# Tuning a nanobody against an Enterococcus PTS EIIA protein

The target, a PTS EIIA type-4 domain-containing protein from Enterococcus: MIGIIIATHDHLAESLLKTAEAILGDQSCVETLNIEPGATGIQAKVEQVAEQVLKENDELIWLVDMFGGTPFRYASYCMMDDPRQALVTGVNLPMLLQALVNREITAKKLAQLLELEGKQTIRRI

The starting nanobody: QLQLVESGGGLVQAGGSMRLSCAASRNIGDDIAGWHRQAPGKQRELVAKIWETYPKSADSVKGRFTISRDNTKNTVYLQMNSLKVEDTAVYYCAALDLEEFITYWGQGTQVTVSS

Predicted complex (target, then binder):
């Protein structure tokens, strides 16, 4: 089973999870990390959350708000050379909902699915 | 483009100490730097990593191996203390470029721990 960490600037992660749970009901093995701009000294906390998720789950997927941002960098350090972890940038509500209902595949396959289908949920009119 | 060159490997007796160095062809202070090792017949494993001021050693070497870096010399170090025969492996330096998300590897240096 895949554990999920939503890691974002500020409180976006909490709001996304709350909204997803209003749609799907309460969800287990999902953590939120709210990373304030300019935060320091939190790398150990971020790694502790990742380690706890991997104690309870076989794999971990990171859903982060933006490529190259602070949450992305913390997650990248955690996942370095760990085949149990995957990461997808650009998290939004459709992506989170898709992740929550597709936890029976590998984290790598889920990351591929989220990238492909995430692009399809964004349309210009 | 990033080149990494390891040095400092060799033969050492169990209980001894050794320091590995990794010279980078550019400043890697913003990269995630790491040391990995591969023993004969085993998969390569992370030994230690560092990003900014946050070093971390793998549980298998915790308390014995310490990663550090000197950004003025573009060099990453692995201090290995209380060496065991089980630490015998080829040791590789690595750097993850967070802008392109590409991992660069050195050629490796042999560390052999004799009893």
């Amino acid at each position: 089973m895949i554990g999920i960490i939503i890691a974002t600037h500020d409180h976006l992660a909490e709001s996304l999870l709350k909204t997803a749970e209003a749609i799907l009901g309460d969800q287990s093995c999902v953590e939120t990390l709210n990373i304030e701009p300019g935060a320091t000294g939190i790398q150990a906390k971020v790694e502790q959350v990742a380690e706890q998720v991997l104690k309870e789950n076989d794999e971990l997927i990171w859903l982060v708000d933006m490529f190259g941002g602070t949450p992305f960098r913390y997650a990248s350090y955690c996942m370095m050379d760990d085949p149990r972890q995957a990461l997808v940038t650009g998290v939004n509500l459709p992506m989170l909902l898709q992740a929550l209902v597709n936890r029976e595949i590998t984290a790598k396959k889920l990351a591929q699915l989220l990238e492909l289908e995430g692009k399809q949920t964004i349309r210009r009119i | 483009q990033l080149q990494l060159v390891e040095s400092g490997g060799g033969l050492v007796q169990a209980g001894g100490s050794m320091r590995l160095s990794c010279a980078a062809s550019r400043n890697i202070g913003d990269d995630i730097a790491g040391w990995h090792r591969q023993a004969p017949g085993k998969q390569r494993e992370l030994v230690a990593k560092i990003w900014e001021t946050y070093p971390k050693s793998a549980d298998s070497v915790k308390g014995r191996f310490t990663i550090s870096r000197d950004n003025t010399k573009n060099t990453v170090y692995l201090q290995m203390n209380s060496l065991k025969v089980e630490d015998t492996a080829v040791y590789y330096c690595a750097a993850l470029d967070l802008e392109e998300f590409i991992t660069y590897w050195g050629q490796g240096t042999q560390v052999t721990v004799s009893s």

The site is mostly helical. Target residues Phe72, Tyr74, Tyr77 and Met80 offer aromatic and hydrophobic surface, accompanied by positive Arg73 and negative Glu47, Glu51 and Asp81. The nanobody meets them with its three binding loops, CDR1 to CDR3, and its framework residue His36.

Every structure and binding effect here is a computed prediction, presumably a reasonable guess, and none has been measured. Numbering runs sequentially along each chain, without an antibody scheme. Each design modifies the current lead, the best nanobody so far.

## 1. What does Y54A do in CDR2?

Result: It scores below the starting nanobody, which remains the current lead. Binder Tyr54 rests against target Gln43 and hydrogen-bonds to the backbone of target Gly41. Alanine makes only backbone hydrogen bonds, to target Gln43 and Tyr77, and binder Trp51 also loses touch with Gln43. The ring probably helps seat this part of the loop.

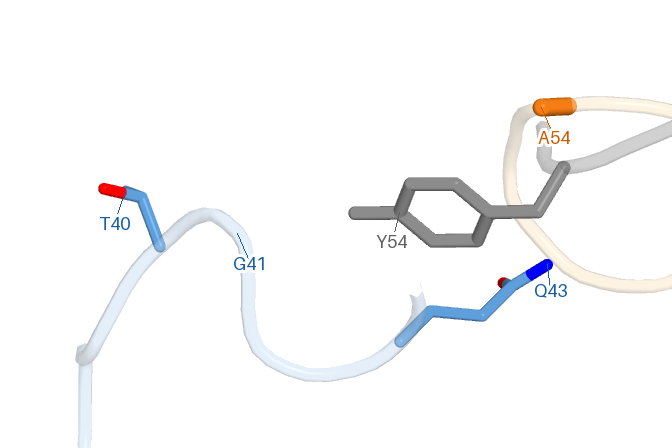
Y54A beside target Gly41 and Gln43, with the old side chain in gray, the new one in orange and target residues in blue. Throughout, dashed lines are the polar contacts of just the one model drawn; some don't hold up in repeat predictions, and the text doesn't count them.

## 2. How does I32M+K49N+W51H fare?

Result: This design is predicted to bind far worse and is dropped. In the current lead, Ile32 of CDR1 and Lys49 and Trp51 of CDR2 all press against target Tyr77, and Lys49 also forms a salt bridge with target Glu47. The variant cannot be placed reliably, and no single substitution can be blamed.

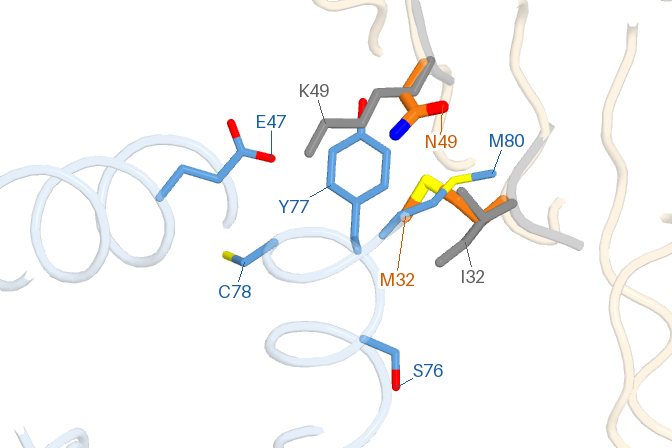
K49N and I32M overlaid on the earlier pose, near target Glu47, Ser76, Tyr77 and Met80.

## 3. What happens when F101Y adds a hydroxyl to CDR3?

Result: The design scores above the current lead and replaces it. Binder Phe101 contacts target Phe72. Tyrosine keeps that contact, reaches target Phe67 and Ser76, and hydrogen-bonds to the serine. A ring with a polar tip seems well matched to an aromatic patch bordered by a hydroxyl.

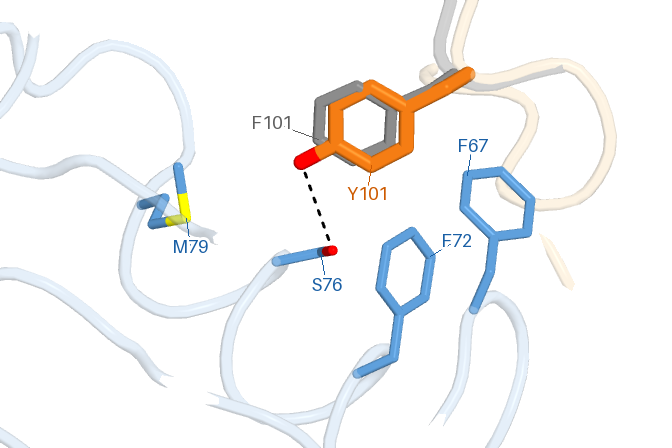
F101Y with target Phe67, Phe72, Ser76 and Met79.

## 4. What comes of Y54F+E99A+Y101D?

Result: Predicted binding is far worse, so the current lead stays. Binder Tyr54 lies against target Gln43 and Tyr77, while Glu99 of CDR3 only grazes target Phe67 and Arg73. Replacing binder Tyr101 with a short, charged side chain plausibly costs its aromatic packing. However, the substitutions come together, and the variant has no dependable pose to inspect.

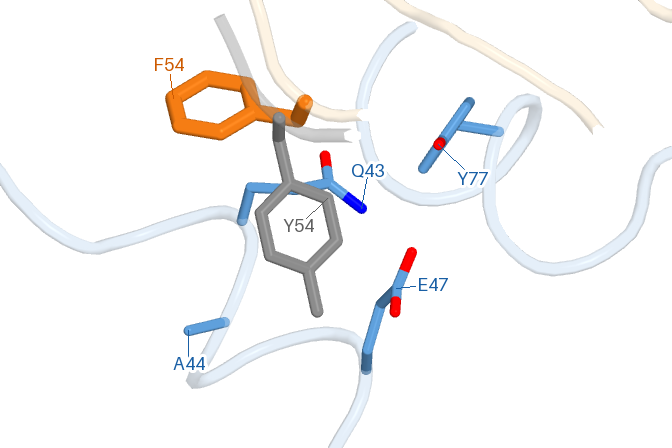
Y54F with target Gln43, Ala44, Glu47 and Tyr77.

## 5. What does reversing a CDR2 charge with K49D do?

Result: It scores far below the current lead and is set aside. Binder Lys49 lies along target Tyr77 and Met80 and donates a hydrogen bond to the Tyr77 backbone. Aspartate is shorter, and its charged side chain cannot donate that bond. It pairs with target Arg73 and still contacts Tyr77, but in a different pose, so a new salt bridge need not mean progress.

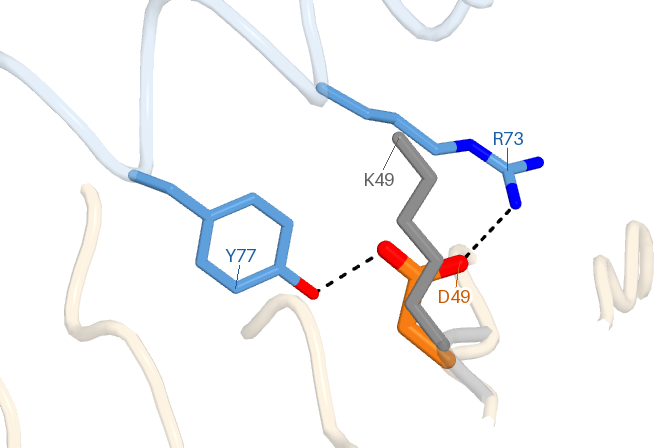
K49D near target Arg73 and Tyr77, with the earlier binder overlaid on the new pose.

## 6. How does the smaller side chain of W51L compare?

Result: It is predicted to bind better and becomes the current lead. In CDR2, Trp51 touches target Gln43, Arg73, Tyr74 and Tyr77, and leucine keeps all but Gln43.

Elsewhere, binder Glu52 gains a salt bridge to target Arg73, binder Lys56 a backbone hydrogen bond to target Tyr77, and binder Leu96 a contact with target Met80. A compact hydrophobic side chain may let the surrounding residues settle closer.

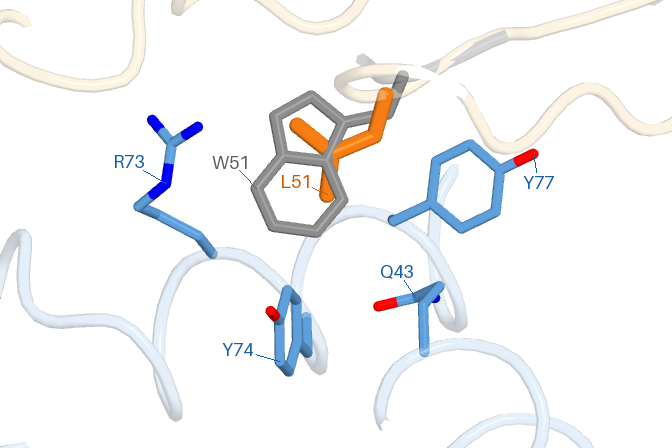
W51L with target Gln43, Arg73, Tyr74 and Tyr77.

## 7. What about I50M, next door in CDR2?

Result: It scores level with the current lead and is not kept. Isoleucine and methionine both merely brush target Tyr77, which may explain the tolerance. Binder Tyr54 loses its packing against target Ala44 and Tyr77 at no evident cost.

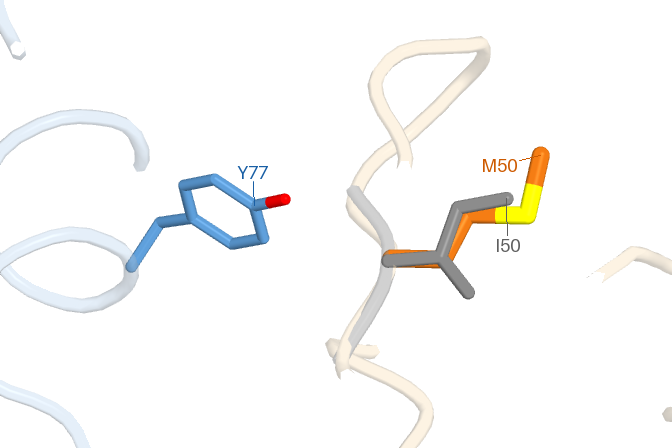
I50M beside target Tyr77.

## 8. What happens when K49Y brings in a ring?

Result: The design falls far below the current lead and is discarded. Binder Lys49 combines slender packing against target Tyr77 and Met80 with a hydrogen bond to the target backbone. A broad, rigid ring may not fit that arrangement, though the variant's placement is too uncertain to tell.

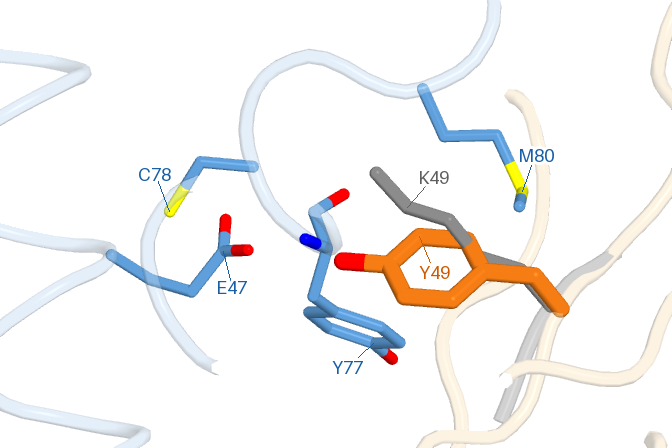
K49Y overlaid on the earlier pose, near target Glu47, Tyr77 and Met80.

## 9. How does the aliphatic substitution K49L fare?

Result: It is predicted to bind far worse, and lysine stays. Leucine still sits against target Tyr77 and Met80 but loses this position's hydrogen bonds to Tyr77. Other contacts shift: binder Lys56 gains a bond to the Tyr77 backbone, while binder Leu46 loses its backbone bond to target Asp81. Hydrophobic contact alone appears insufficient at position 49.

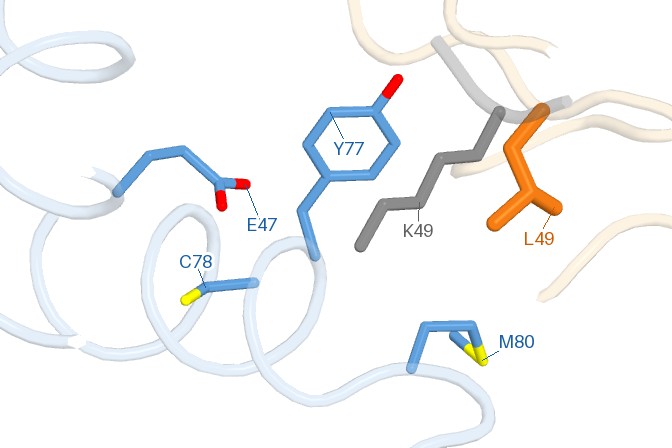
K49L with target Glu47, Tyr77, Cys78 and Met80.

## 10. What does L98F change in CDR3?

Result: Predicted binding is about the same, so leucine is retained. Binder Leu98 contacts target Phe72 and Arg73, and phenylalanine extends to target Ser76. Binder Glu52 and Tyr54 gain hydrogen bonds, but Tyr54 gives up some packing, so the changes may offset one another.

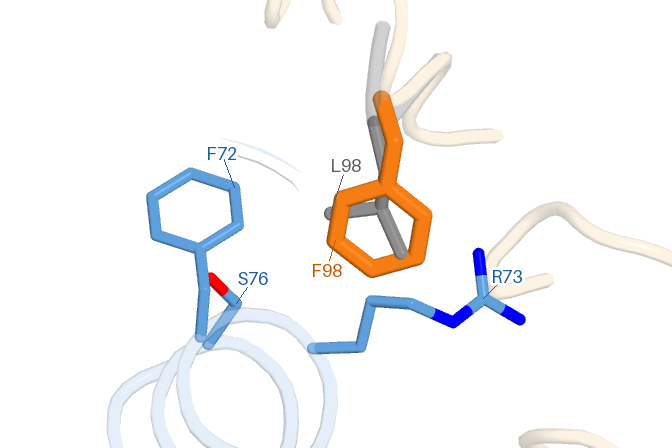
L98F with target Phe72, Arg73 and Ser76.

## 11. Where does D31F+E52D+T103R land?

Result: It scores above the current lead, and all three substitutions carry forward. Binder position 31, in CDR1, has no consistent target contact before or after, and binder Asp52 preserves the salt bridge to target Arg73. Unlike threonine, Arg103 in CDR3 reaches the target, pairing with Asp81.

Binder His36 also gains a hydrogen bond to that aspartate, while binder Leu46 loses one, and binder Tyr101 lets go of target Ser76. The new charge pair is a plausible source of the gain, but this design does not isolate it.

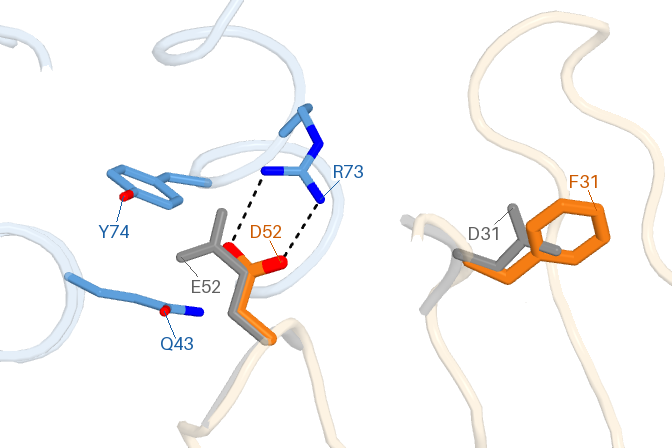
E52D and D31F, shown with target Gln43, Arg73 and Tyr74.

## 12. How does K49Y behave in this new background?

Result: Again it is predicted to bind far worse and is dropped. Binder Lys49 still packs and hydrogen-bonds with target Tyr77 in the current lead, whereas the tyrosine variant finds no trustworthy pose. The preference for lysine holds in both backgrounds.

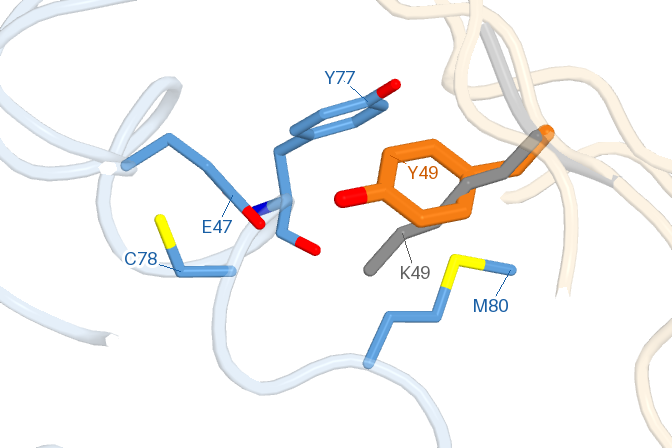
K49Y overlaid on the current lead's pose, near target Glu47, Tyr77 and Met80.

## 13. What is the effect of A33L+S57Y+R103G?

Result: This combination scores below the current lead and is not adopted. Binder positions 33 in CDR1 and 57 in CDR2 make no stable target contact in either design. Glycine at binder position 103 removes the salt bridge to target Asp81, although binder Tyr101 regains contact with target Ser76. That fits a useful role for arginine, but the two bulkier residues could also disturb the loops.

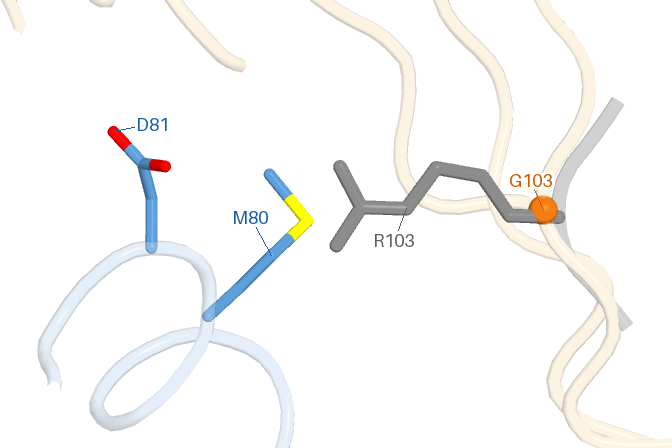
R103G with target Met80 and Asp81.

## 14. What does removing a CDR1 charge with D30Q do?

Result: The design roughly ties with the current lead, which stays. Binder Asp30 makes only glancing contact with target Arg73, and Gln30 forms a backbone hydrogen bond to it. That added bond brings no clear predicted benefit.

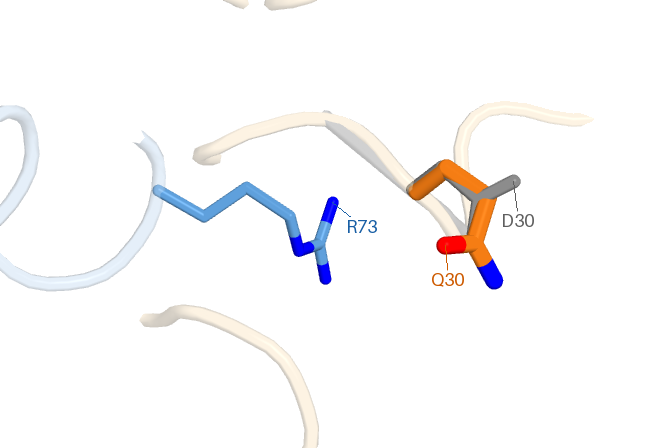
D30Q beside target Arg73.

## 15. What if D52E restores glutamate in CDR2?

Result: Predicted binding is essentially unchanged, and aspartate stays. Both acids pair with target Arg73, and glutamate adds packing and a hydrogen bond with target Tyr74. Either length seems acceptable, suggesting that E52D contributes little to the gain in design 11.

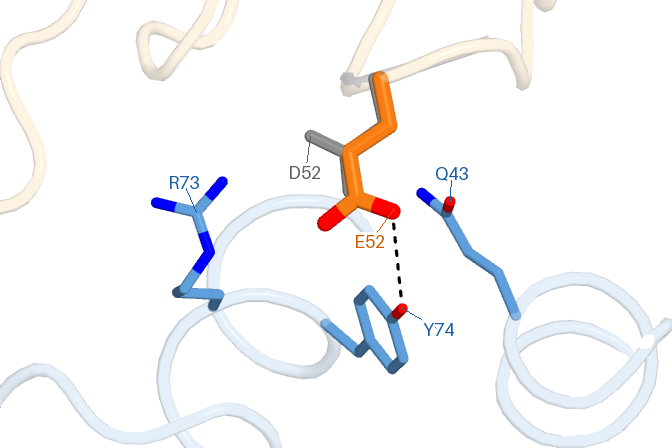
D52E with target Gln43, Arg73 and Tyr74.

## 16. How does Y54G+L98I+R103D compare?

Result: It scores far below the current lead and is rejected. Binder Tyr54 covers target Gln43, Ala44, Glu47 and Tyr77, whereas glycine holds no lasting contact. The pose changes too: binder position 98 leaves target Phe72 and Arg73 for Ala44 and Gln48, and position 103 leaves target Asp81 for Gly41, Gln43 and Ala44. Losing the ring and setting an acid opposite Asp81 could both contribute, but their effects cannot be separated.

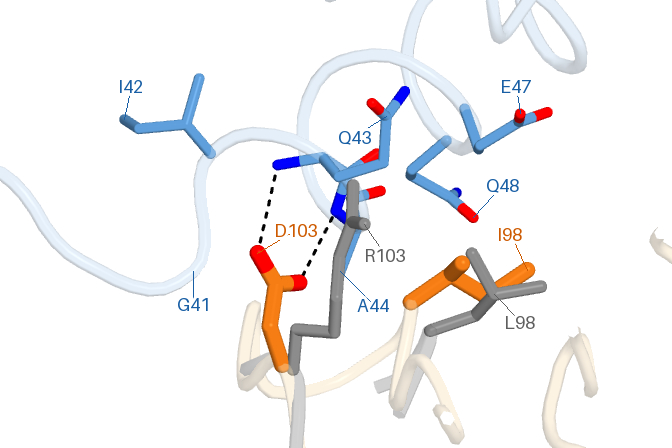
L98I and R103D near target Gly41, Gln43, Ala44 and Gln48, with the earlier binder overlaid on the new pose.

## The final nanobody

Design 11 is the best overall, carrying D31F+W51L+E52D+F101Y+T103R. It is predicted to bind far better than the start, with a confidently modelled interface.

Its sequence: QLQLVESGGGLVQAGGSMRLSCAASRNIGDFIAGWHRQAPGKQRELVAKILDTYPKSADSVKGRFTISRDNTKNTVYLQMNSLKVEDTAVYYCAALDLEEYIRYWGQGTQVTVSS

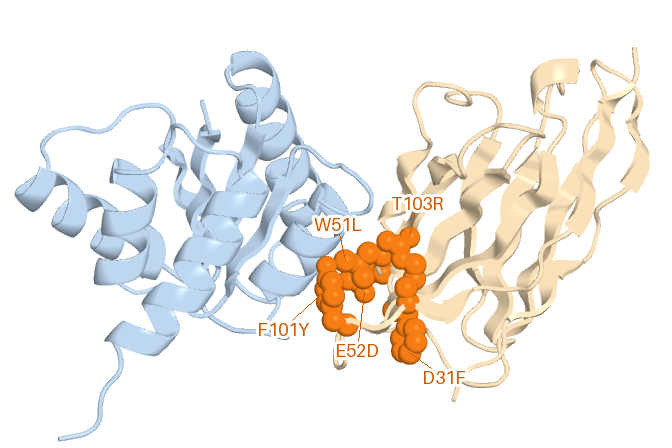
The final complex, with the target in pale blue, the binder in pale orange and side chains that differ from the start as orange spheres.

## What this target wants from a binder

The predictions favor an interface built around target Tyr77, contacted by binder Ile32, Lys49, Leu51, Tyr54 and Lys56. The clearest preference is lysine at 49, probably because it both packs and bonds to the target backbone. Leucine is favored over tryptophan at 51, and tyrosine over alanine at 54. Near target Phe72, binder position 101 does better with tyrosine than phenylalanine, while 98 accepts leucine or phenylalanine.

Around that core, the favored design matches the target's charges: an acid at binder position 52 faces target Arg73, binder Lys56 faces target Glu47 and Glu51, and binder Arg103 joins His36 at target Asp81. None of those charges is removed in isolation, so their individual value is uncertain.

The predictions argue against aspartate, leucine or tyrosine at binder position 49, and against stripping the ring from 54. More tentatively, since the evidence comes from combined substitutions, they also disfavor acids at 101 and 103.